# Nanobody variants against a Selenomonas immunity protein 40 domain-containing protein

A loop tyrosine, surrounded by framework and CDR3 residues of the starting nanobody, marks the site studied here on an immunity protein 40 domain-containing protein from Selenomonas. All structures and outcomes come from prediction, and no affinity is measured.

Target sequence: MDSKAIVPMEMLEKSISLKSIGFNELAWYGKDAIKAIEYLSNNGTLILGGDVYIISEQRIKLTYDSWYYIPTENRTHQENIDAAKEKAISYIQHFIRKNGNDYLYSIIF

Starting binder: QVQLQESGGGLVQPGGSLRLSCAASGTNISDSYLGWYRQAPGKERELVASIFGYSSTLYAESVEGRFTISRDNVKNTLYLQMNSLKPEDTAMYYCRDKTRASWGQGTQVTVSS

Computed backbone of the complex, before any changes:
């Protein structure tokens, strides 16, 4: 539910608050988002998706880009966790390659 | 092809309520990540609320406690219950299927005395 409650302090310290755009949520730059996703997935969390933001002119803005994972019944819970992790990391890596490093990623679970 | 049709907008006085609907076709919303967005004149389109999985929701702080996102899987319809409306809520409201990156056409909400 609340990502603040489940990530370790070092990941929380690297987060960027989305409060400036009206959300009580956290986001991370791509490399840190990948580390957070790895931690969460390795500890049994199913990553449902996330939203992408950009910092532009010292402001956080929505990009309307997101990724998602839909768990399937023909996979075990652990298989769904692993597939969701792979989709999230692949999405973020592709986004960085295409658009650069100035983006933030929220993580929904 | 996914089609999203919003309805339920209108003119309402401050403090009033409206219930927006987004009827979906061409997809099963139980398998979708969905959201409501709004755009006031001269502003960027902003996220109002999202619904993920069974019951995971996210609200903009400006609407939390006043707006409720929900869905009816039988009717294949997304809802936004809007209570305690303020002039600042005046905007075109859009339904989005985040899974397919699809938008509805929008429904206007105007809060004015």
């Amino acid at each position: 539910m609340d990502s603040k409650a489940i990530v370790p302090m070092e990941m929380l310290e690297k987060s960027i608050s989305l409060k400036s755009i009206g959300f009580n949520e956290l986001a991370w730059y791509g490399k840190d988002a990948i580390k957070a996703i790895e931690y969460l997935s390795n500890n049994g969390t199913l990553i449902l998706g996330g939203d992408v933001y950009i910092i532009s002119e010292q402001r956080i803005k929505l990009t309307y880009d997101s990724w998602y994972y839909i768990p399937t019944e023909n996979r075990t819970h652990q298989e769904n966790i692993d597939a969701a992790k792979e989709k999230a990391i692949s999405y973020i890596q592709h986004f960085i390659r295409k658009n650069g490093n100035d983006y933030l990623y929220s993580i929904i679970f | 092809q996914v089609q999203l049709q919003e309805s339920g907008g209108g003119l309402v006085q401050p403090g009033g309520s409206l219930r927006l609907s987004c009827a979906a076709s061409g997809t099963n919303i139980s398998d979708s990540y969905l959201g409501w967005y709004r755009q006031a004149p001269g502003k960027e389109r902003e996220l109002v609320a999202s619904i993920f999985g069974y019951s995971s929701t996210l609200y903009a702080e400006s609407v939390e406690g006043r707006f409720t996102i929900s869905r009816d899987n039988v009717k294949n319809t997304l809802y936004l219950q809007m209570n305690s409306l303020k002039p600042e809520d005046t905007a075109m409201y859009y339904c989005r299927d985040k899974t397919r990156a699809s938008w509805g056409q929008g429904t206007q909400v105007t809060v004015s005395s």

Numbering is sequential along each chain and follows no antibody scheme. The loop tyrosine, target Y64, lies against binder Y37, R45 and W103, and its backbone hydrogen-bonds to binder R96. Target F23 meets binder L47, L58, A60 and E61, while binder Y33 and F52 cover strand residues around target L48. Salt bridges join binder E44 to target K61 and binder K98 to target D51. Each step changes the binder and is compared with the parent sequence, the best design up to that point.

Step 1. The binder with G53A is predicted to bind more avidly than the parent sequence. This CDR2 glycine has no stable target contact, whereas the alanine methyl rests on target P71. Binder Y54 also reaches P71, and binder E61 gains a salt bridge with target K19. Added nonpolar contact and a less flexible loop may both contribute. The change is carried forward.

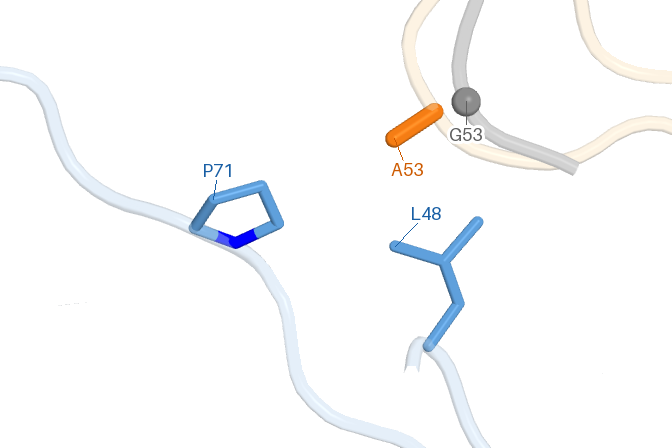
G53A is shown with target L48 and P71, with the old side chain gray, the new one orange and target residues blue. These views use one predicted model apiece and draw its polar contacts as dashes; some don't hold up in repeat predictions, and the text doesn't count them.

Step 2. The computed effect of R96G on binding is a large reduction. In the parent sequence, this CDR3 arginine hydrogen-bonds to the backbone of target Y64. Glycine has no side chain to make that bond, and the variant cannot be placed reliably on the target. R96 stays.

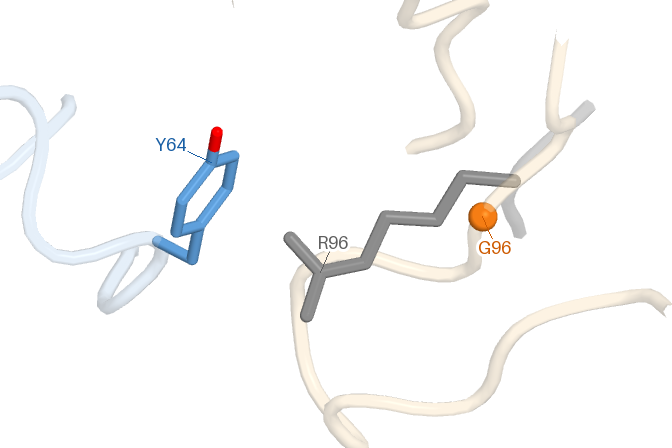
R96G is shown with target Y64.

Step 3. As modelled, R96Y is a large loss for binding. Tyrosine still hydrogen-bonds to the backbone of target Y64, so the contacts do not explain the result. Taken with step 2, it suggests that arginine's charge or flexible reach matters beyond the bond itself. The change is dropped.

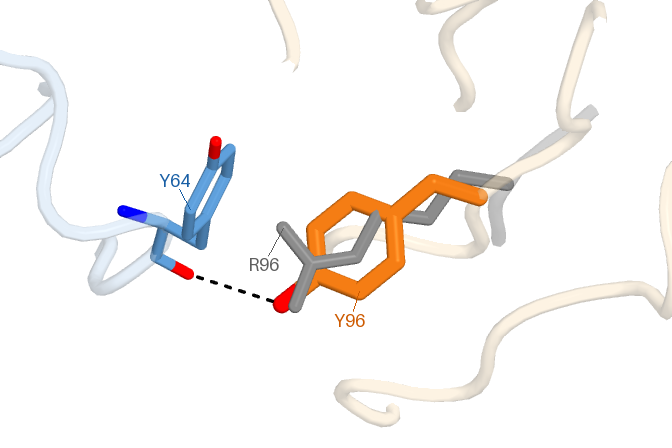
R96Y is shown with target Y64.

Step 4. Predicted binding by the S30K+K98R variant falls far behind that of the parent sequence. Beforehand, S30 in CDR1 has no lasting target contact, and K98 in CDR3 only grazes target D51 and S66. The variant has no dependable bound arrangement, and the loss cannot be assigned to either change. Neither is kept.

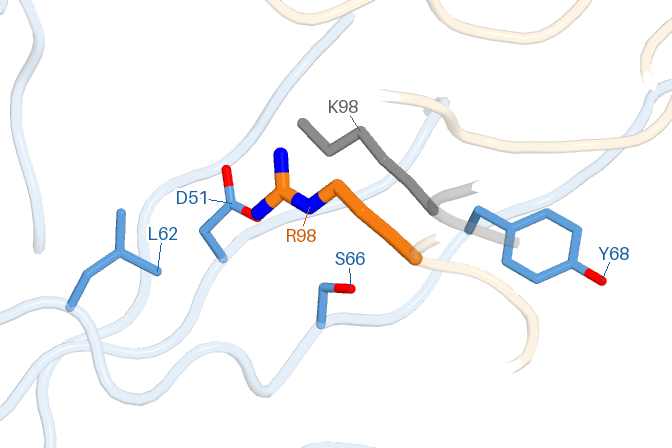
K98R is shown with target D51, L62, S66 and Y68.

Step 5. Incorporating S56R is expected to boost affinity. The CDR2 serine makes no consistent contact, but arginine lies against target L48 and hydrogen-bonds to the backbone of target F109. Its length probably suits this spot, offering an aliphatic stem to the leucine and a polar tip to the backbone. S56R joins G53A in the parent sequence.

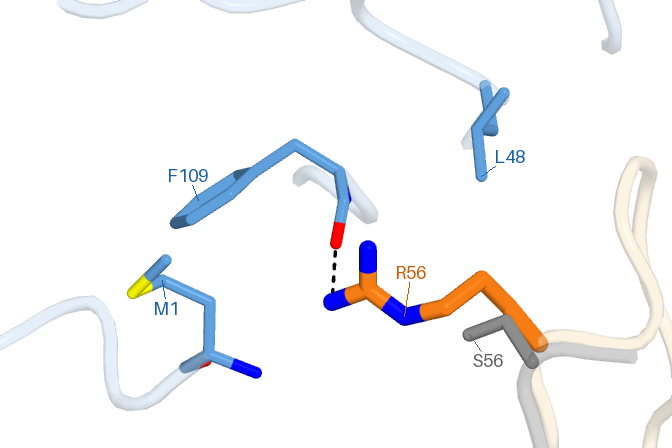
S56R is shown with target M1, L48 and F109.

Step 6. The binder with S32R is predicted to bind about as avidly as the parent sequence. Serine at this CDR1 position brushes target I70, and arginine brushes target Y68 instead. The longer side chain apparently finds no firm partner here, and S32 is retained.

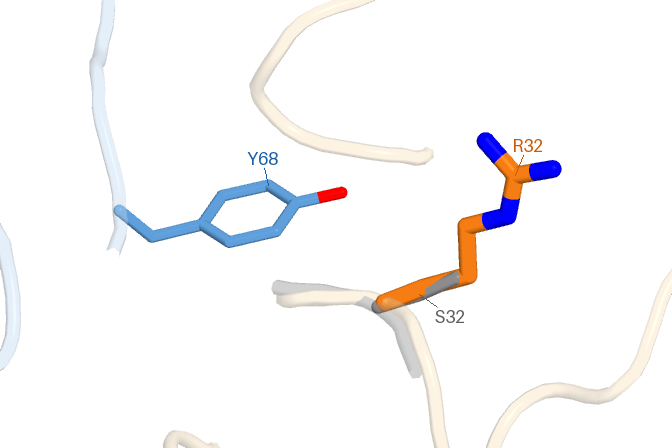
S32R is shown with target Y68.

Step 7. The modelled effect of F52I+A53T on binding is roughly neutral. In CDR2, isoleucine keeps the phenylalanine's contacts with target L48 and I108 and adds Y68, while position 53 moves from target P71 to Y68. Binder Y33 gains packing against target D51 and I108, and the backbone of binder K98 bonds to target S66, but binder R56 leaves target L48. These shifts may offset one another. The pair is not adopted.

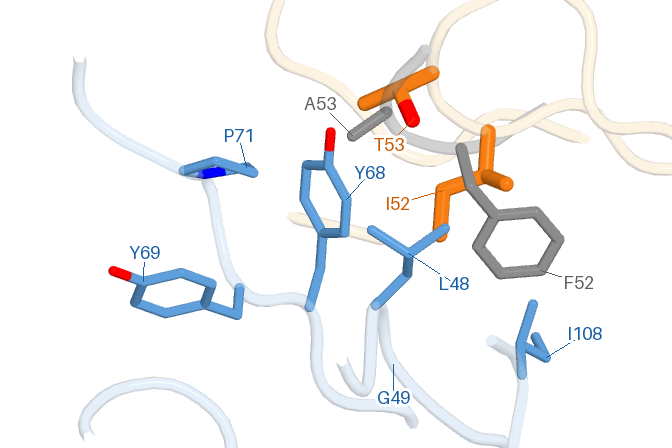
F52I+A53T is shown with target L48, Y68, P71 and I108.

Step 8. By prediction, F52R+L58F is a large loss for binding. In the parent CDR2, F52 sits on target L48 and I108, and L58 on target F23 and E25. The variant yields no trustworthy complex. A charge on a nonpolar patch or a bulky ring at position 58 could be responsible, but this step does not separate them. Both are discarded.

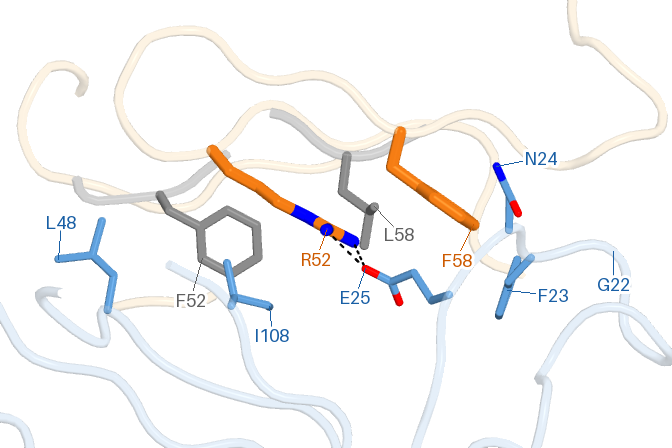
F52R+L58F is shown with target F23, E25, L48 and I108.

Step 9. Computed binding by the D31E variant resembles that of the parent sequence. Either acid at this CDR1 position only skims target Y68 and I70, so an extra methylene with the same charge seems to matter little. D31 remains.

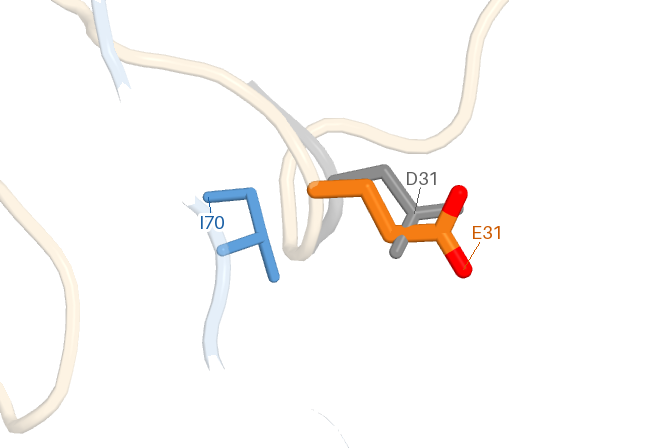
D31E is shown with target I70.

Step 10. Incorporating Y33R is predicted to reduce affinity. This CDR1 tyrosine hydrogen-bonds to target D51 and lies against S66 and Y68. Arginine keeps the Y68 contact, forms a salt bridge with D51 and bonds to the backbone of target G50, while binder Y54 gains contact with target L46. The new polar links apparently fail to replace the fit of a flat ring against the strands. Y33 is retained.

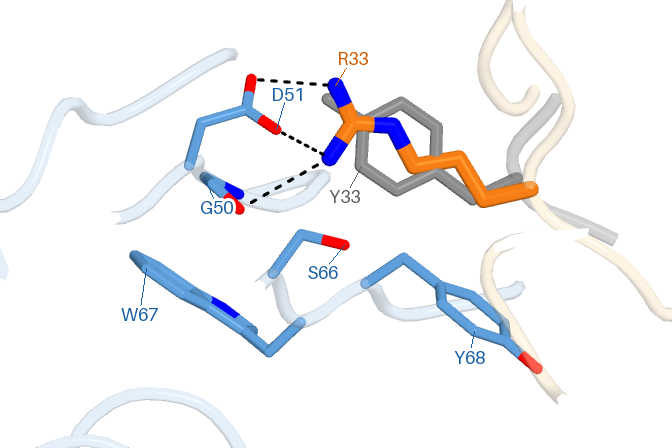
Y33R is shown with target G50, D51, S66 and Y68.

Step 11. The binder with L58F alone is expected to bind far less avidly than the parent sequence. Leucine contacts target F23 and E25, whereas phenylalanine keeps E25 but exchanges F23 for I108. The larger ring may not fit beside F23. This change could account for the loss in step 8, which leaves the effect of F52R unknown. L58 stays.

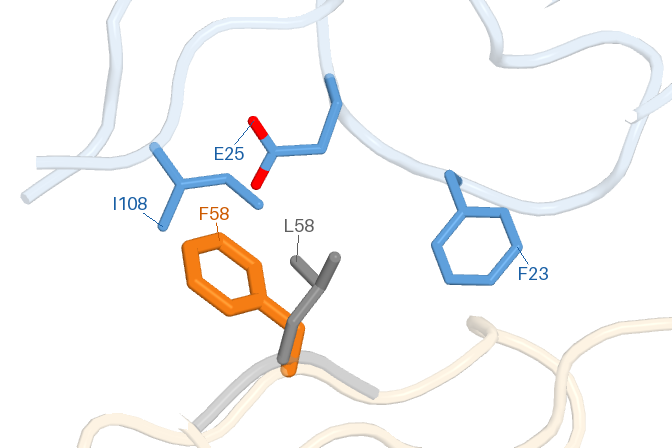
L58F is shown with target F23, E25 and I108.

Step 12. The predicted effect of Y59P+T99I on binding is a large reduction. Local contacts persist: position 59 in CDR2 still grazes target F23, and position 99 in CDR3 still rests on target Y68. In the framework, however, binder E44 and R45 lose their packing against target K61 and Y64, respectively. Proline may distort the backbone and shift the binder, although T99I cannot be excluded as the cause. Neither is kept.

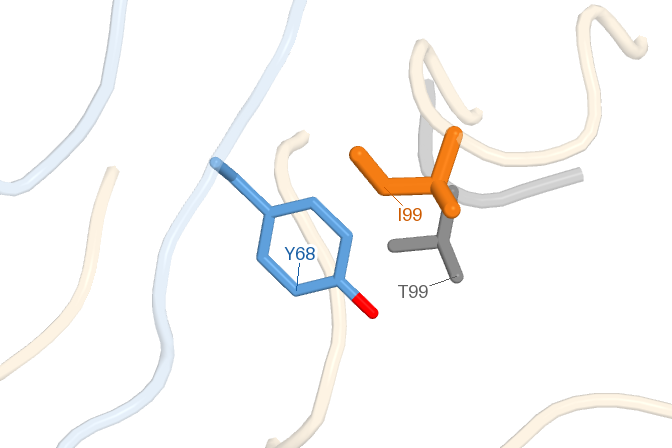
T99I is shown with target Y68.

Step 13. As computed, F52A+Y59E is a gain for binding. Alanine gives up the phenylalanine's contacts with target L48 and I108 and meets Y68, while E59, like the tyrosine before it, hardly reaches target F23. Binder Y33 gains packing against target D51 and I108, and binder D31 against target I70. Binder A53 loses target P71, and binder R56 loses target L48. Removing the ring at position 52 may let CDR1 settle closer, but neither change is tested alone. Both are carried forward.

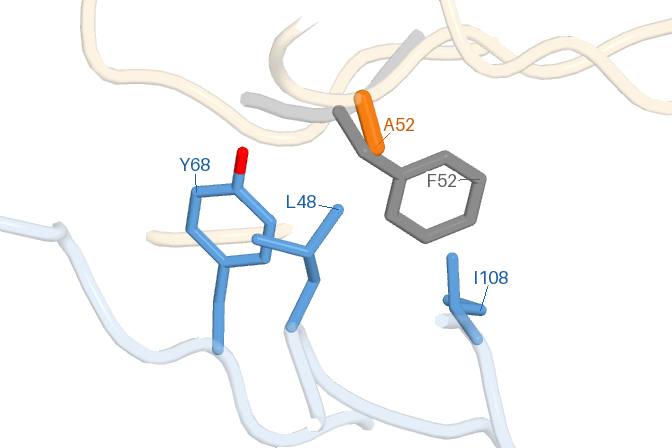
F52A is shown with target L48, Y68 and I108.

Step 14. Modelled binding by the Y33L variant trails that of the new parent sequence by a wide margin. The tyrosine now lies against target D51, S66, Y68 and I108 and hydrogen-bonds to D51. Leucine lacks both the ring and the hydroxyl, which may be why no reliable complex emerges. The change is dropped.

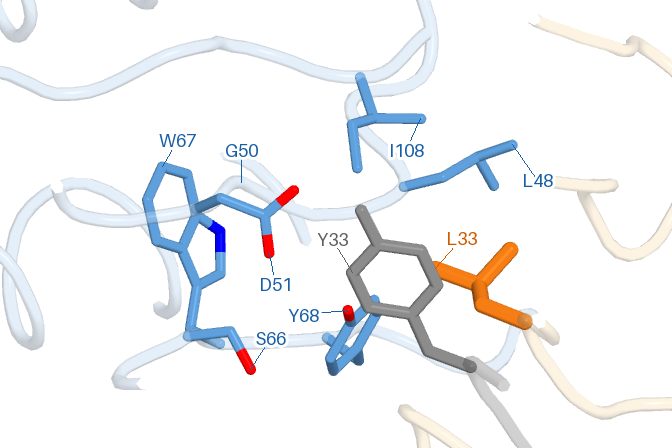
Y33L is shown with target D51, S66, Y68 and I108.

Step 15. Incorporating L58I is expected to leave affinity about the same. Isoleucine keeps the contacts with target F23 and E25, suggesting that an aliphatic side chain of this size suffices. Binder S55 takes over the bond to the target F109 backbone from binder R56, which now lies against target M1 and bonds to its backbone. Binder A53 loses contact with target L48. The parent sequence stands.

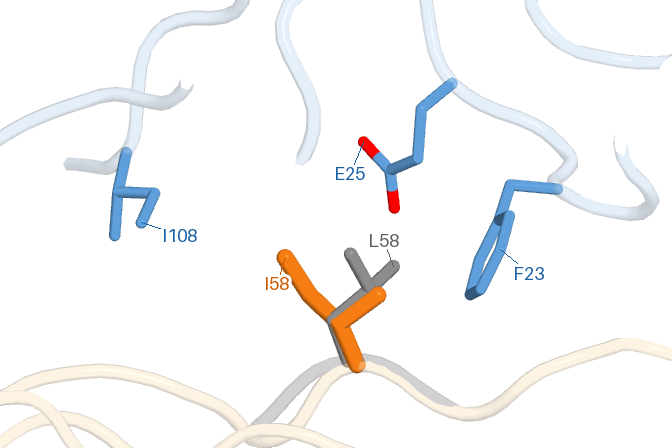
L58I is shown with target F23, E25 and I108.

Step 16. By prediction, Y33I is a large loss for binding. Isoleucine cannot reproduce the tyrosine's hydrogen bond to target D51 and probably covers target S66, Y68 and I108 poorly. The variant's placement on the target is uncertain. As with leucine, hydrophobicity alone appears insufficient, and Y33 stays.

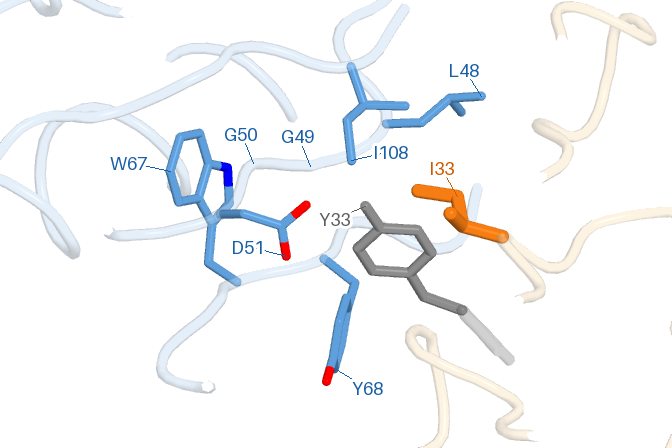
Y33I is shown with target L48, D51, Y68 and I108.

The best design is the one from step 13, carrying F52A+G53A+S56R+Y59E. It is predicted to bind far better than the starting nanobody, and its interface is modelled with confidence.

Final binder: QVQLQESGGGLVQPGGSLRLSCAASGTNISDSYLGWYRQAPGKERELVASIAAYSRTLEAESVEGRFTISRDNVKNTLYLQMNSLKPEDTAMYYCRDKTRASWGQGTQVTVSS

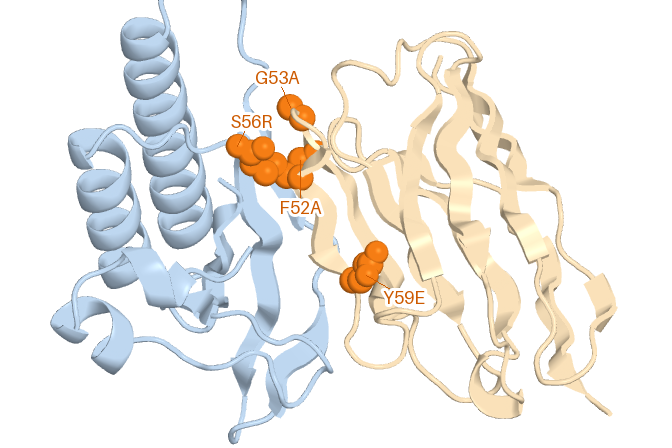
The final complex is shown with the target pale blue, the binder pale orange and the side chains that differ from the start as orange spheres.

For this target, the predictions favor a binder that covers the strands around D51 and Y68 while holding the loops at Y64 and F23. The clearest preferences in the binder are tyrosine at 33, with a ring for the strands and a hydroxyl for target D51; arginine at 96, facing the target Y64 backbone; and leucine or isoleucine at 58, beside target F23. In CDR2 they also favor alanine at 53, arginine at 56 reaching the target F109 backbone, and alanine at 52 together with glutamate at 59.

The modelled interface also includes binder Y37, R45 and W103 around target Y64, and binder L47, A60 and E61 around target F23. Binder E44, E61 and K98 form salt bridges with target K61, K19 and D51, respectively, although none of these supporting positions is tested alone. The predictions disfavor arginine, leucine or isoleucine at 33, glycine or tyrosine at 96, and phenylalanine at 58. S30K+K98R and Y59P+T99I are disfavored as pairs, with the individual contributions unresolved.